A protein surface that mixes charged and nonpolar groups sets a binder two tasks: to cover the nonpolar parts closely, and to compensate any charge it strips of water. The site considered here, on a bacterial polymerase nucleotidyl transferase domain-containing protein, spreads acidic, basic and aliphatic side chains across helices, strands and loops.

Target sequence: MLGPILHGSYPHMSKIAPDLSVAHWLNVMINRIVERFQPLKIILFGSYARGEATADSDIDLLVVMPTVTSKRRKAVEIGQVLADLPVSKDIVVTTPEDIEVYGQLVGTILRPALRDGKILYERTAS

The binder is an 82-residue minibinder with two helices.

Starting sequence: SEEEEDFRLFQELLREEFETALRVLIEDIEYLEAMLREVPPGSEEGREIIREIIRLTIRFIRFQIERTIKMLILFFFYDIRV

In silico complex, binder last:
């Protein structure tokens, strides 16, 4: 009987896709991002941060970089490092300057992500 | 130009993400086809398996259309959102 054994086509794991698989892939993503890009912070936001995610939900990550010449290009570059992973994800890049200027502005992605998101990585100050 | 290189990198991202999603779909379909071979021809269980293959394929197509549109919007209008 197939009824209780359902999974989506993407980002669903194959026939063996327990809830732990999302946590596993999230850790893989964090480790790759930190190793390759040395961000200041990685914040989980959106449906996964609110506990409302479904099999069709994206993992939304806000990646705070020290400085970038193009946030769009950096987001694409980070996405490329993760593109072989069998999970759907959205990468948004920001900077401390953008947070200072736009972090409290209603209508931006930044405000809810900073308010309600979950910090998954933060660089240790030294 | 830098705009041409950015778009090329973006196209490569879209392609690789699609290939990854397709691999997952193919694995799921292969699993369901193997289960289908284990049931009597014409059985209700067999029909349920076929319906699930169709359902997964339709979900895949819908997801890819929505994802592609979202990615295009993010790429071309990224700076407006921040």
């Amino acid at each position: 009987m197939l009824g209780p054994i359902l999974h989506g086509s993407y980002p669903h794991m194959s026939k063996i896709a327990p809830d732990l698989s999302v946590a596993h892939w999230l850790n893989v993503m964090i480790n790759r991002i930190v190793e390759r890009f040395q961000p200041l912070k990685i914040i989980l936001f959106g449906s996964y941060a609110r506990g409302e995610a479904t099999a069709d939900s994206d993992i939304d990550l806000l990646v705070v970089m020290p400085t970038v010449t193009s946030k769009r290009r950096k987001a694409v570059e980070i996405g490329q490092v993760l593109a072989d992973l069998p999970v759907s994800k959205d990468i948004v890049v920001t900077t401390p300057e953008d947070i200072e200027v736009y972090g409290q502005l209603v209508g931006t992605i930044l405000r809810p992500a900073l308010r309600d998101g979950k910090i998954l990585y933060e660089r240790t100050a030294s | 130009s830098e705009e041409e290189e950015d778009f090329r990198l973006f196209q490569e991202l879209l392609r690789e993400e699609f290939e990854t999603a397709l691999r997952v779909l193919i694995e799921d379909i292969e699993y369901l086809e193997a289960m289908l071979r284990e049931v009597p021809p014409g059985s209700e269980e067999g029909r349920e398996i076929i319906r699930e293959i169709i359902r997964l394929t339709i979900r895949f197509i819908r997801f890819q259309i929505e994802r592609t549109i979202k990615m295009l919007i993010l790429f071309f209008f990224y700076d407006i959102r921040v």

All structures and changes in binding described here are computed predictions, and none has been measured. Each step makes one replacement in the incumbent, the best design so far, and is judged against it.

## Step 1: R67W

Binder R67, in helix 2, forms salt bridges with target D58 and D90 and a hydrogen bond to the backbone of target K89. The predicted verdict on tryptophan here is greatly reduced binding. The variant cannot be placed reliably on the target, probably because a neutral indole cannot pair with the two carboxylates.

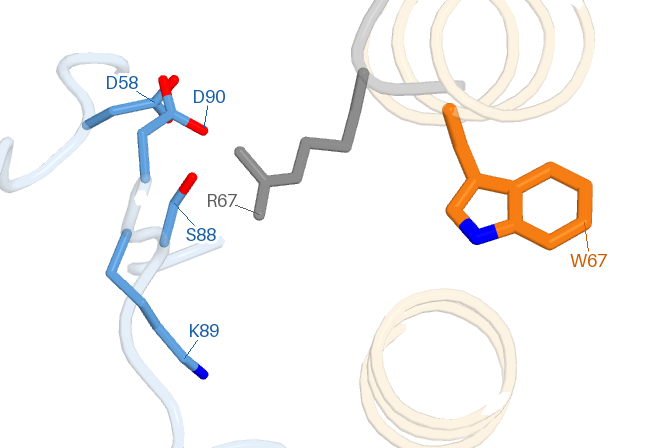
R67W overlaid on the earlier pose, with the old side chain gray, the new one orange, and target D58, S88, K89 and D90 blue. In every panel, a dashed line is a polar contact in that particular model; some don't hold up in repeat predictions, and the text doesn't count them.

## Step 2: R67A

Alanine trims the same salt-bridging arginine to a methyl group. Following R67A, the binder is predicted to bind far more weakly. Again no dependable pose emerges. Since small and large replacements both fare badly, the loss of arginine's interactions is a likelier cause than crowding.

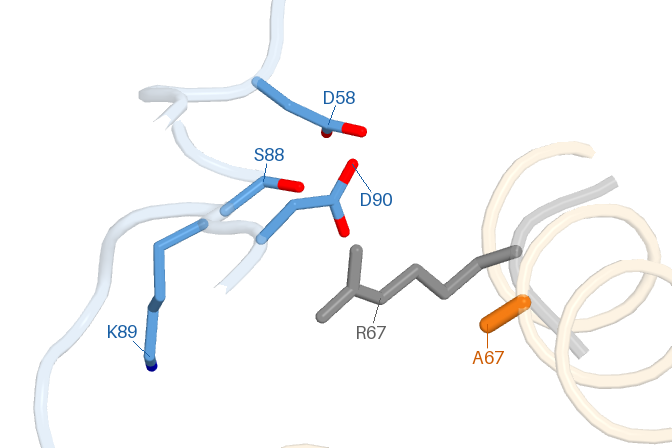
R67A overlaid on the earlier pose, with target D58, S88, K89 and D90.

## Step 3: F60Y

Binder F60, in helix 2, has no consistent contact with the target, and tyrosine adds a hydroxyl to its ring. In the model, the F60Y form performs far worse than the incumbent. Its placement is uncertain, and the contacts do not explain the loss.

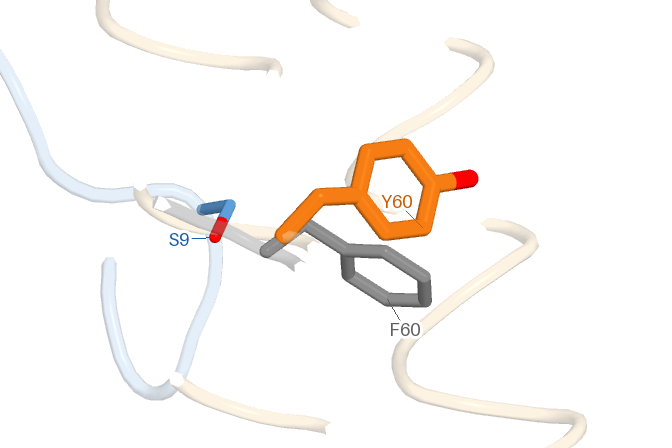
F60Y overlaid on the earlier pose, with target S9.

## Step 4: L74F

Binder L74, in helix 2, only grazes target D90. Phenylalanine here is expected to raise affinity, and L74F is carried forward.

The ring lightly brushes target A75 and I91. Elsewhere, binder D28 and Y31 settle against target I16, while binder F75 loses target V76 and binder V82 loses target L110. The benefit may come from this redistribution of packing, since the ring itself touches so little.

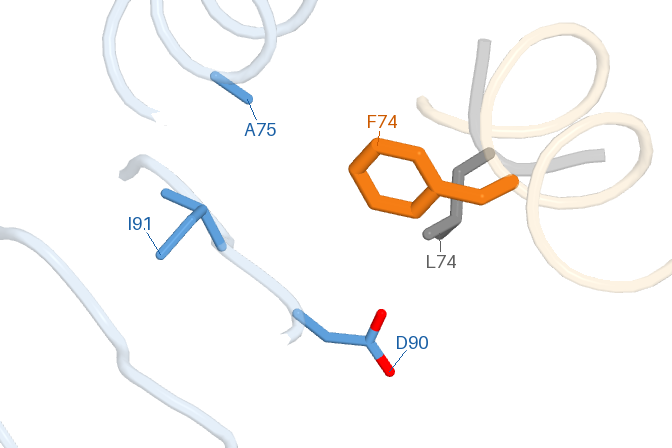
L74F with target A75, D90 and I91.

## Step 5: F63K

In the incumbent, F63 of helix 2 rests against target Y10. Replacing it with lysine yields a tighter predicted binder, which becomes the incumbent.

K63 forms a salt bridge with target D58 and a hydrogen bond to the backbone of target D56. The pose shifts, and binder D28 and Y31 leave target I16. A flexible cation apparently suits this acidic loop well enough to outweigh the lost packing.

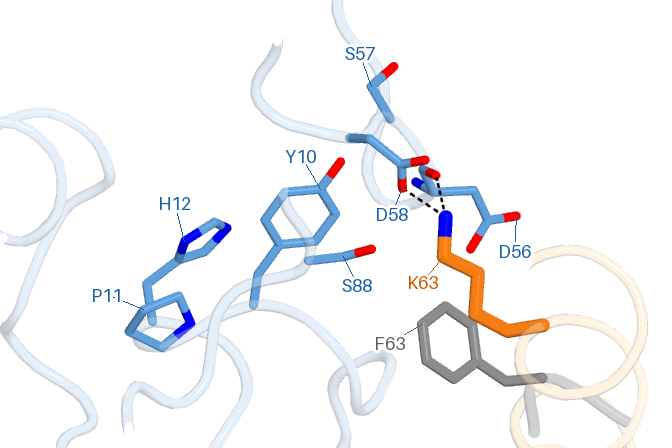
F63K with target Y10, P11, H12, D56, S57, D58 and S88.

## Step 6: E16D

Binder E16, in helix 1, makes glancing contact with target Q80 and A83. Aspartate keeps the charge on a shorter chain. The computed verdict is essentially unchanged binding, so the incumbent stays.

D16 skims only target A83. As the pose shifts, binder L9 gains packing against target Q80 and binder F74 loses it against target D90. Position 16 seems too peripheral for one methylene to matter.

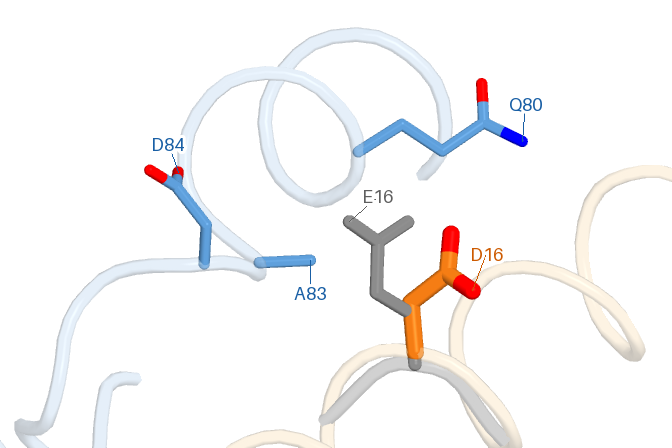
E16D with target Q80, A83 and D84.

## Step 7: V24L

Binder V24, in helix 1, just reaches target S14 and P86. Following V24L, modelled binding is about as strong as before, and valine is retained. Leucine sits more fully against P86, but binder Y31 loses target K15 and binder V82 loses target Y102, so gains and losses may cancel.

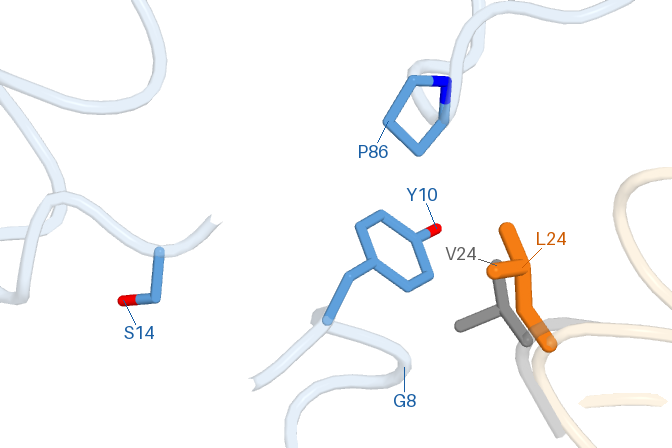
V24L with target G8, Y10, S14 and P86.

## Step 8: R67H

Binder R67 now pairs with target D58 and D90 and hydrogen-bonds to target S88 and the K89 backbone. The histidine form is predicted to perform far worse than the incumbent. It finds no well-defined pose. Histidine is polar, but probably too short and too seldom protonated to serve both acids.

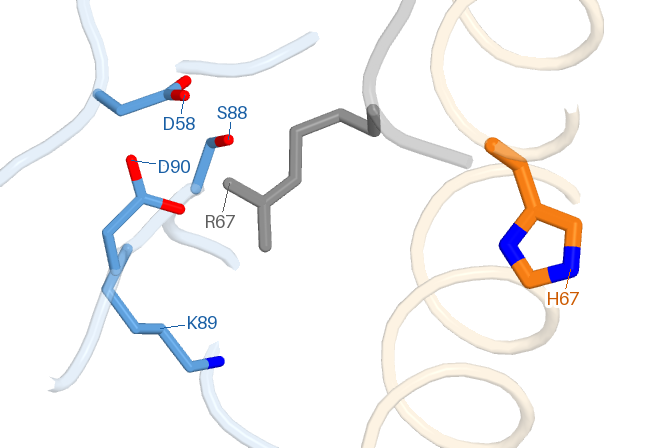
R67H overlaid on the earlier pose, with target D58, S88, K89 and D90.

## Step 9: K63L

Binder K63 engages target D58 and the backbone of target D56. Leucine in its place is expected to lower affinity sharply.

L63 has no lasting partner on the target, and the pose shifts. Binder V24 meets target H12, and binder D28 and Y31 meet target Y10, with Y31 leaving target K15. The salt bridges from binder D6 to target R72 and from binder R67 to target D58 disappear. The lysine thus appears to help hold an alignment on which other ion pairs depend.

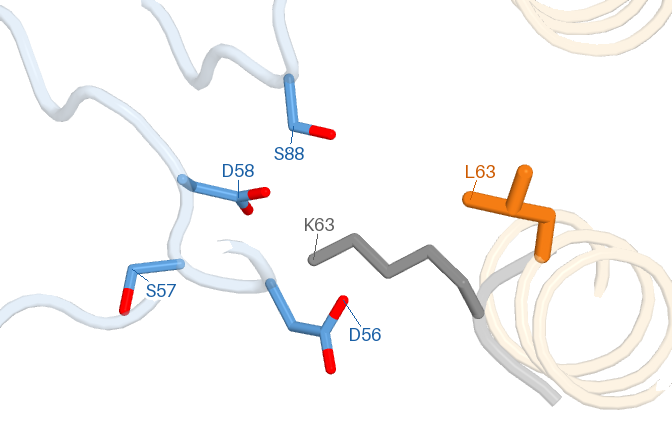
K63L with target D56, S57, D58 and S88.

## Step 10: K70D

Binder K70, a helical turn beyond R67, lies against target D90 and forms salt bridges with it and target D58. Aspartate at this position yields a far looser predicted binder. No reliable pose is found, plausibly because the reversed charge turns attraction to both acids into repulsion.

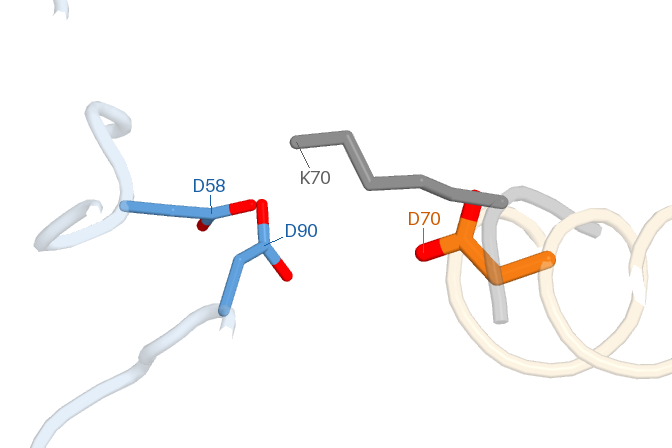
K70D overlaid on the earlier pose, with target D58 and D90.

## Step 11: R67L

Leucine puts a hydrocarbon where binder R67 links target D58, S88, K89 and D90. The predicted verdict is severely reduced binding. The arrangement of the complex is unresolved, as with tryptophan, alanine and histidine, which suggests that this position needs arginine's combination of reach, charge and hydrogen-bond donors.

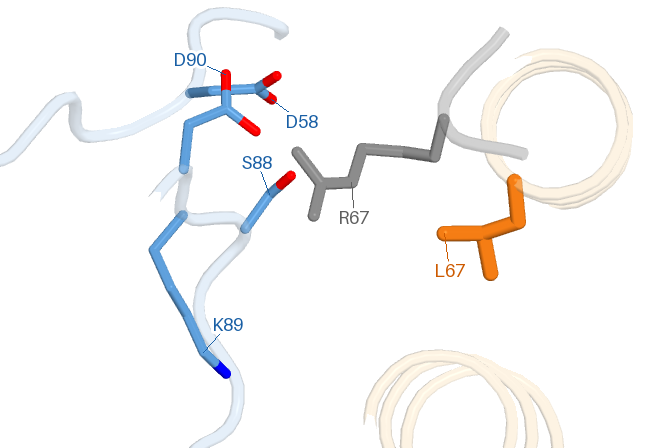
R67L overlaid on the earlier pose, with target D58, S88, K89 and D90.

## Step 12: K70I

Isoleucine is a neutral, branched replacement for binder K70, the partner of target D58 and D90. Following K70I, computed binding is much weaker. The model again settles on no trustworthy pose. Repulsion alone therefore seems insufficient to explain this position's sensitivity, since losing the lysine is costly even when no acid replaces it.

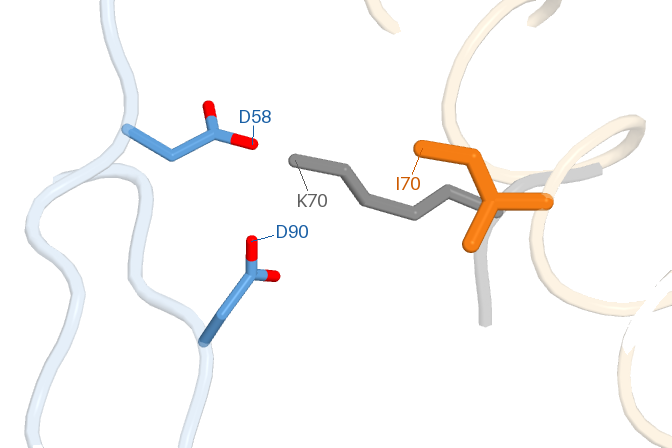
K70I overlaid on the earlier pose, with target D58 and D90.

## Step 13: V82Y

V82, the binder's C-terminal residue, lies just beyond helix 2 and leans on target Y102. In the prediction, the V82Y form performs on a par with the incumbent and is not kept. Tyrosine contacts target V92 and I109 instead, apparently exchanging one nonpolar resting place for another of similar worth.

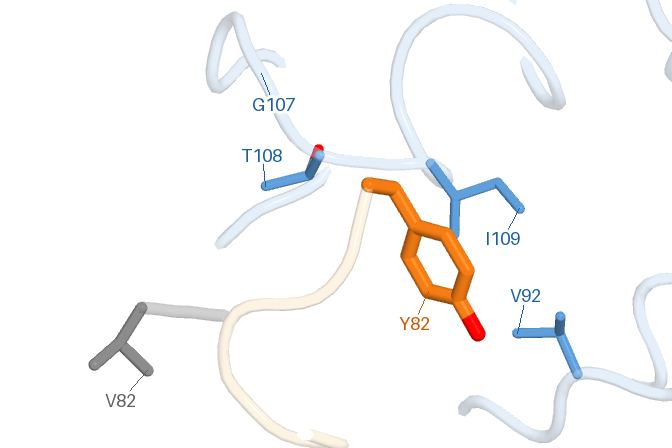
V82Y, with the old binder overlaid on the new pose, beside target V92, G107, T108 and I109.

## Step 14: E2G

Binder E2, at the start of helix 1, lies against target R73 and forms a salt bridge with it. Glycine here is expected to leave affinity roughly intact, and the incumbent stands.

G2 scarcely reaches R73, while binder R59 gains contact with target D56. That gain may compensate, or an ion pair at the end of a helix may contribute little to begin with.

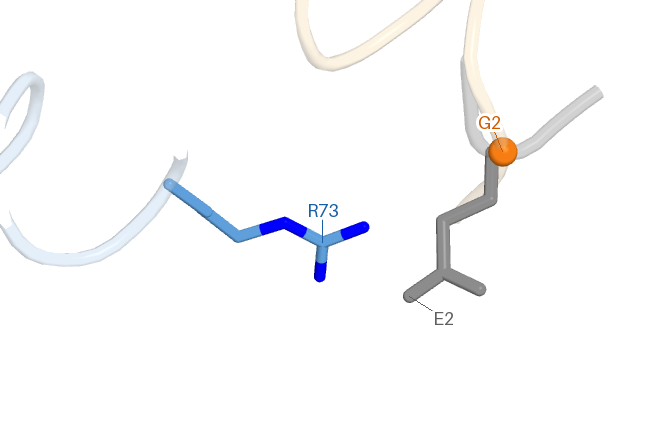
E2G with target R73.

## Step 15: E17W

Binder E17, in helix 1, rests on target A83. Tryptophan here yields a looser binder in the model, so glutamate stays.

W17 lies against target G79, A83 and K89 and hydrogen-bonds to the G79 backbone, but binder R67 loses its salt bridge to target D90. The added local contact probably fails to repay that disturbance. Removing a negative charge near target K89 may also be costly.

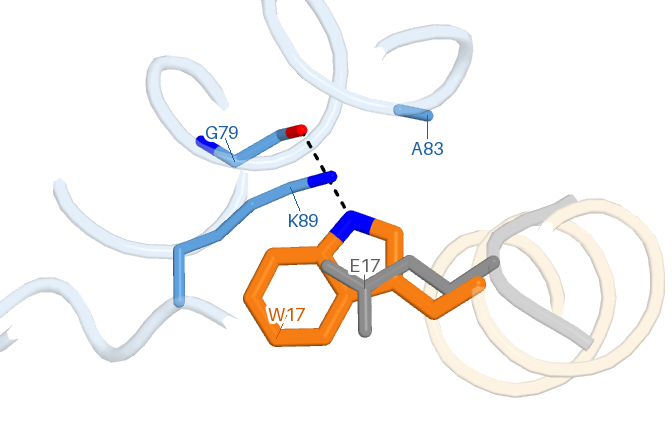
E17W with target G79, A83 and K89.

## Step 16: F74M

In the incumbent, the ring of F74 lies against target D90. Methionine in its place is expected to raise affinity, and the replacement is kept.

M74 contacts target I109. Binder R81 gains a backbone-to-backbone hydrogen bond with that same residue, and binder V82 moves from target Y102 to V92. The flexible thioether plausibly finds a better partner in isoleucine than the ring had in a carboxylate, letting the binder's C-terminus settle.

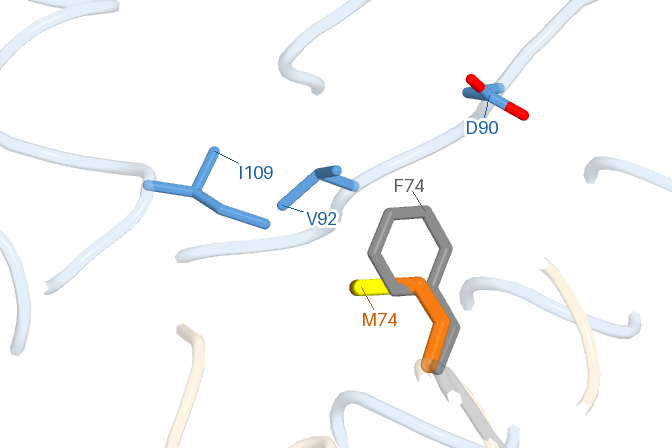
F74M with target D90, V92 and I109.

## What the target asks of a binder

The best design of the series carries F63K and L74M, the latter by way of phenylalanine, and is predicted to bind far better than the start.

Final sequence: SEEEEDFRLFQELLREEFETALRVLIEDIEYLEAMLREVPPGSEEGREIIREIIRLTIRFIRKQIERTIKMLIMFFFYDIRV

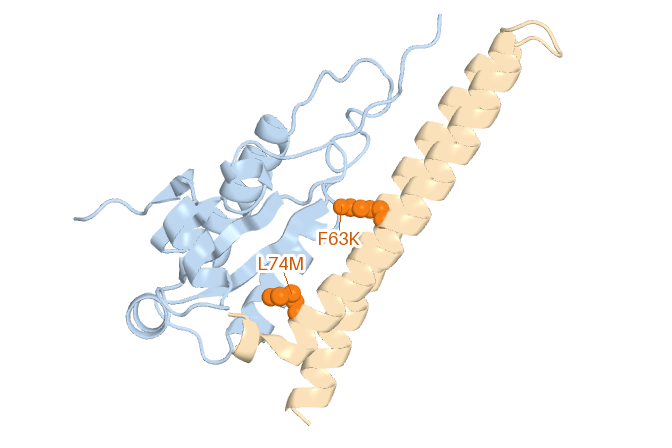
The final complex, with the target pale blue, the binder pale orange, and side chains that differ from the start as orange spheres.

Above all, the predictions favor a row of long cations on binder helix 2, facing the target's aspartates. Lysine at 63 serves target D58 and the D56 backbone, while arginine at 67 and lysine at 70 each pair with target D58 and D90. Further along, methionine is the preferred side chain of those tried at 74, where it meets target I109. Binder F75 and Y78 lie against target R72, and binder V82 covers target V92 and L110.

On binder helix 1, the confidently modelled final interface places nonpolar F10 and L13 against target V76 and pairs acidic D6 with target R72 and R73, although none of these positions is varied here. Binder E17 pairs with target K89. Binder positions 2, 16, 24 and 82 tolerate the replacements tried, without clear benefit.

The predictions disfavor removing the positive charge at binder positions 63, 67 or 70, adding a hydroxyl to F60, and placing tryptophan at 17. At this site, extra contact appears to be a poor trade whenever it costs a salt bridge to target D58 or D90.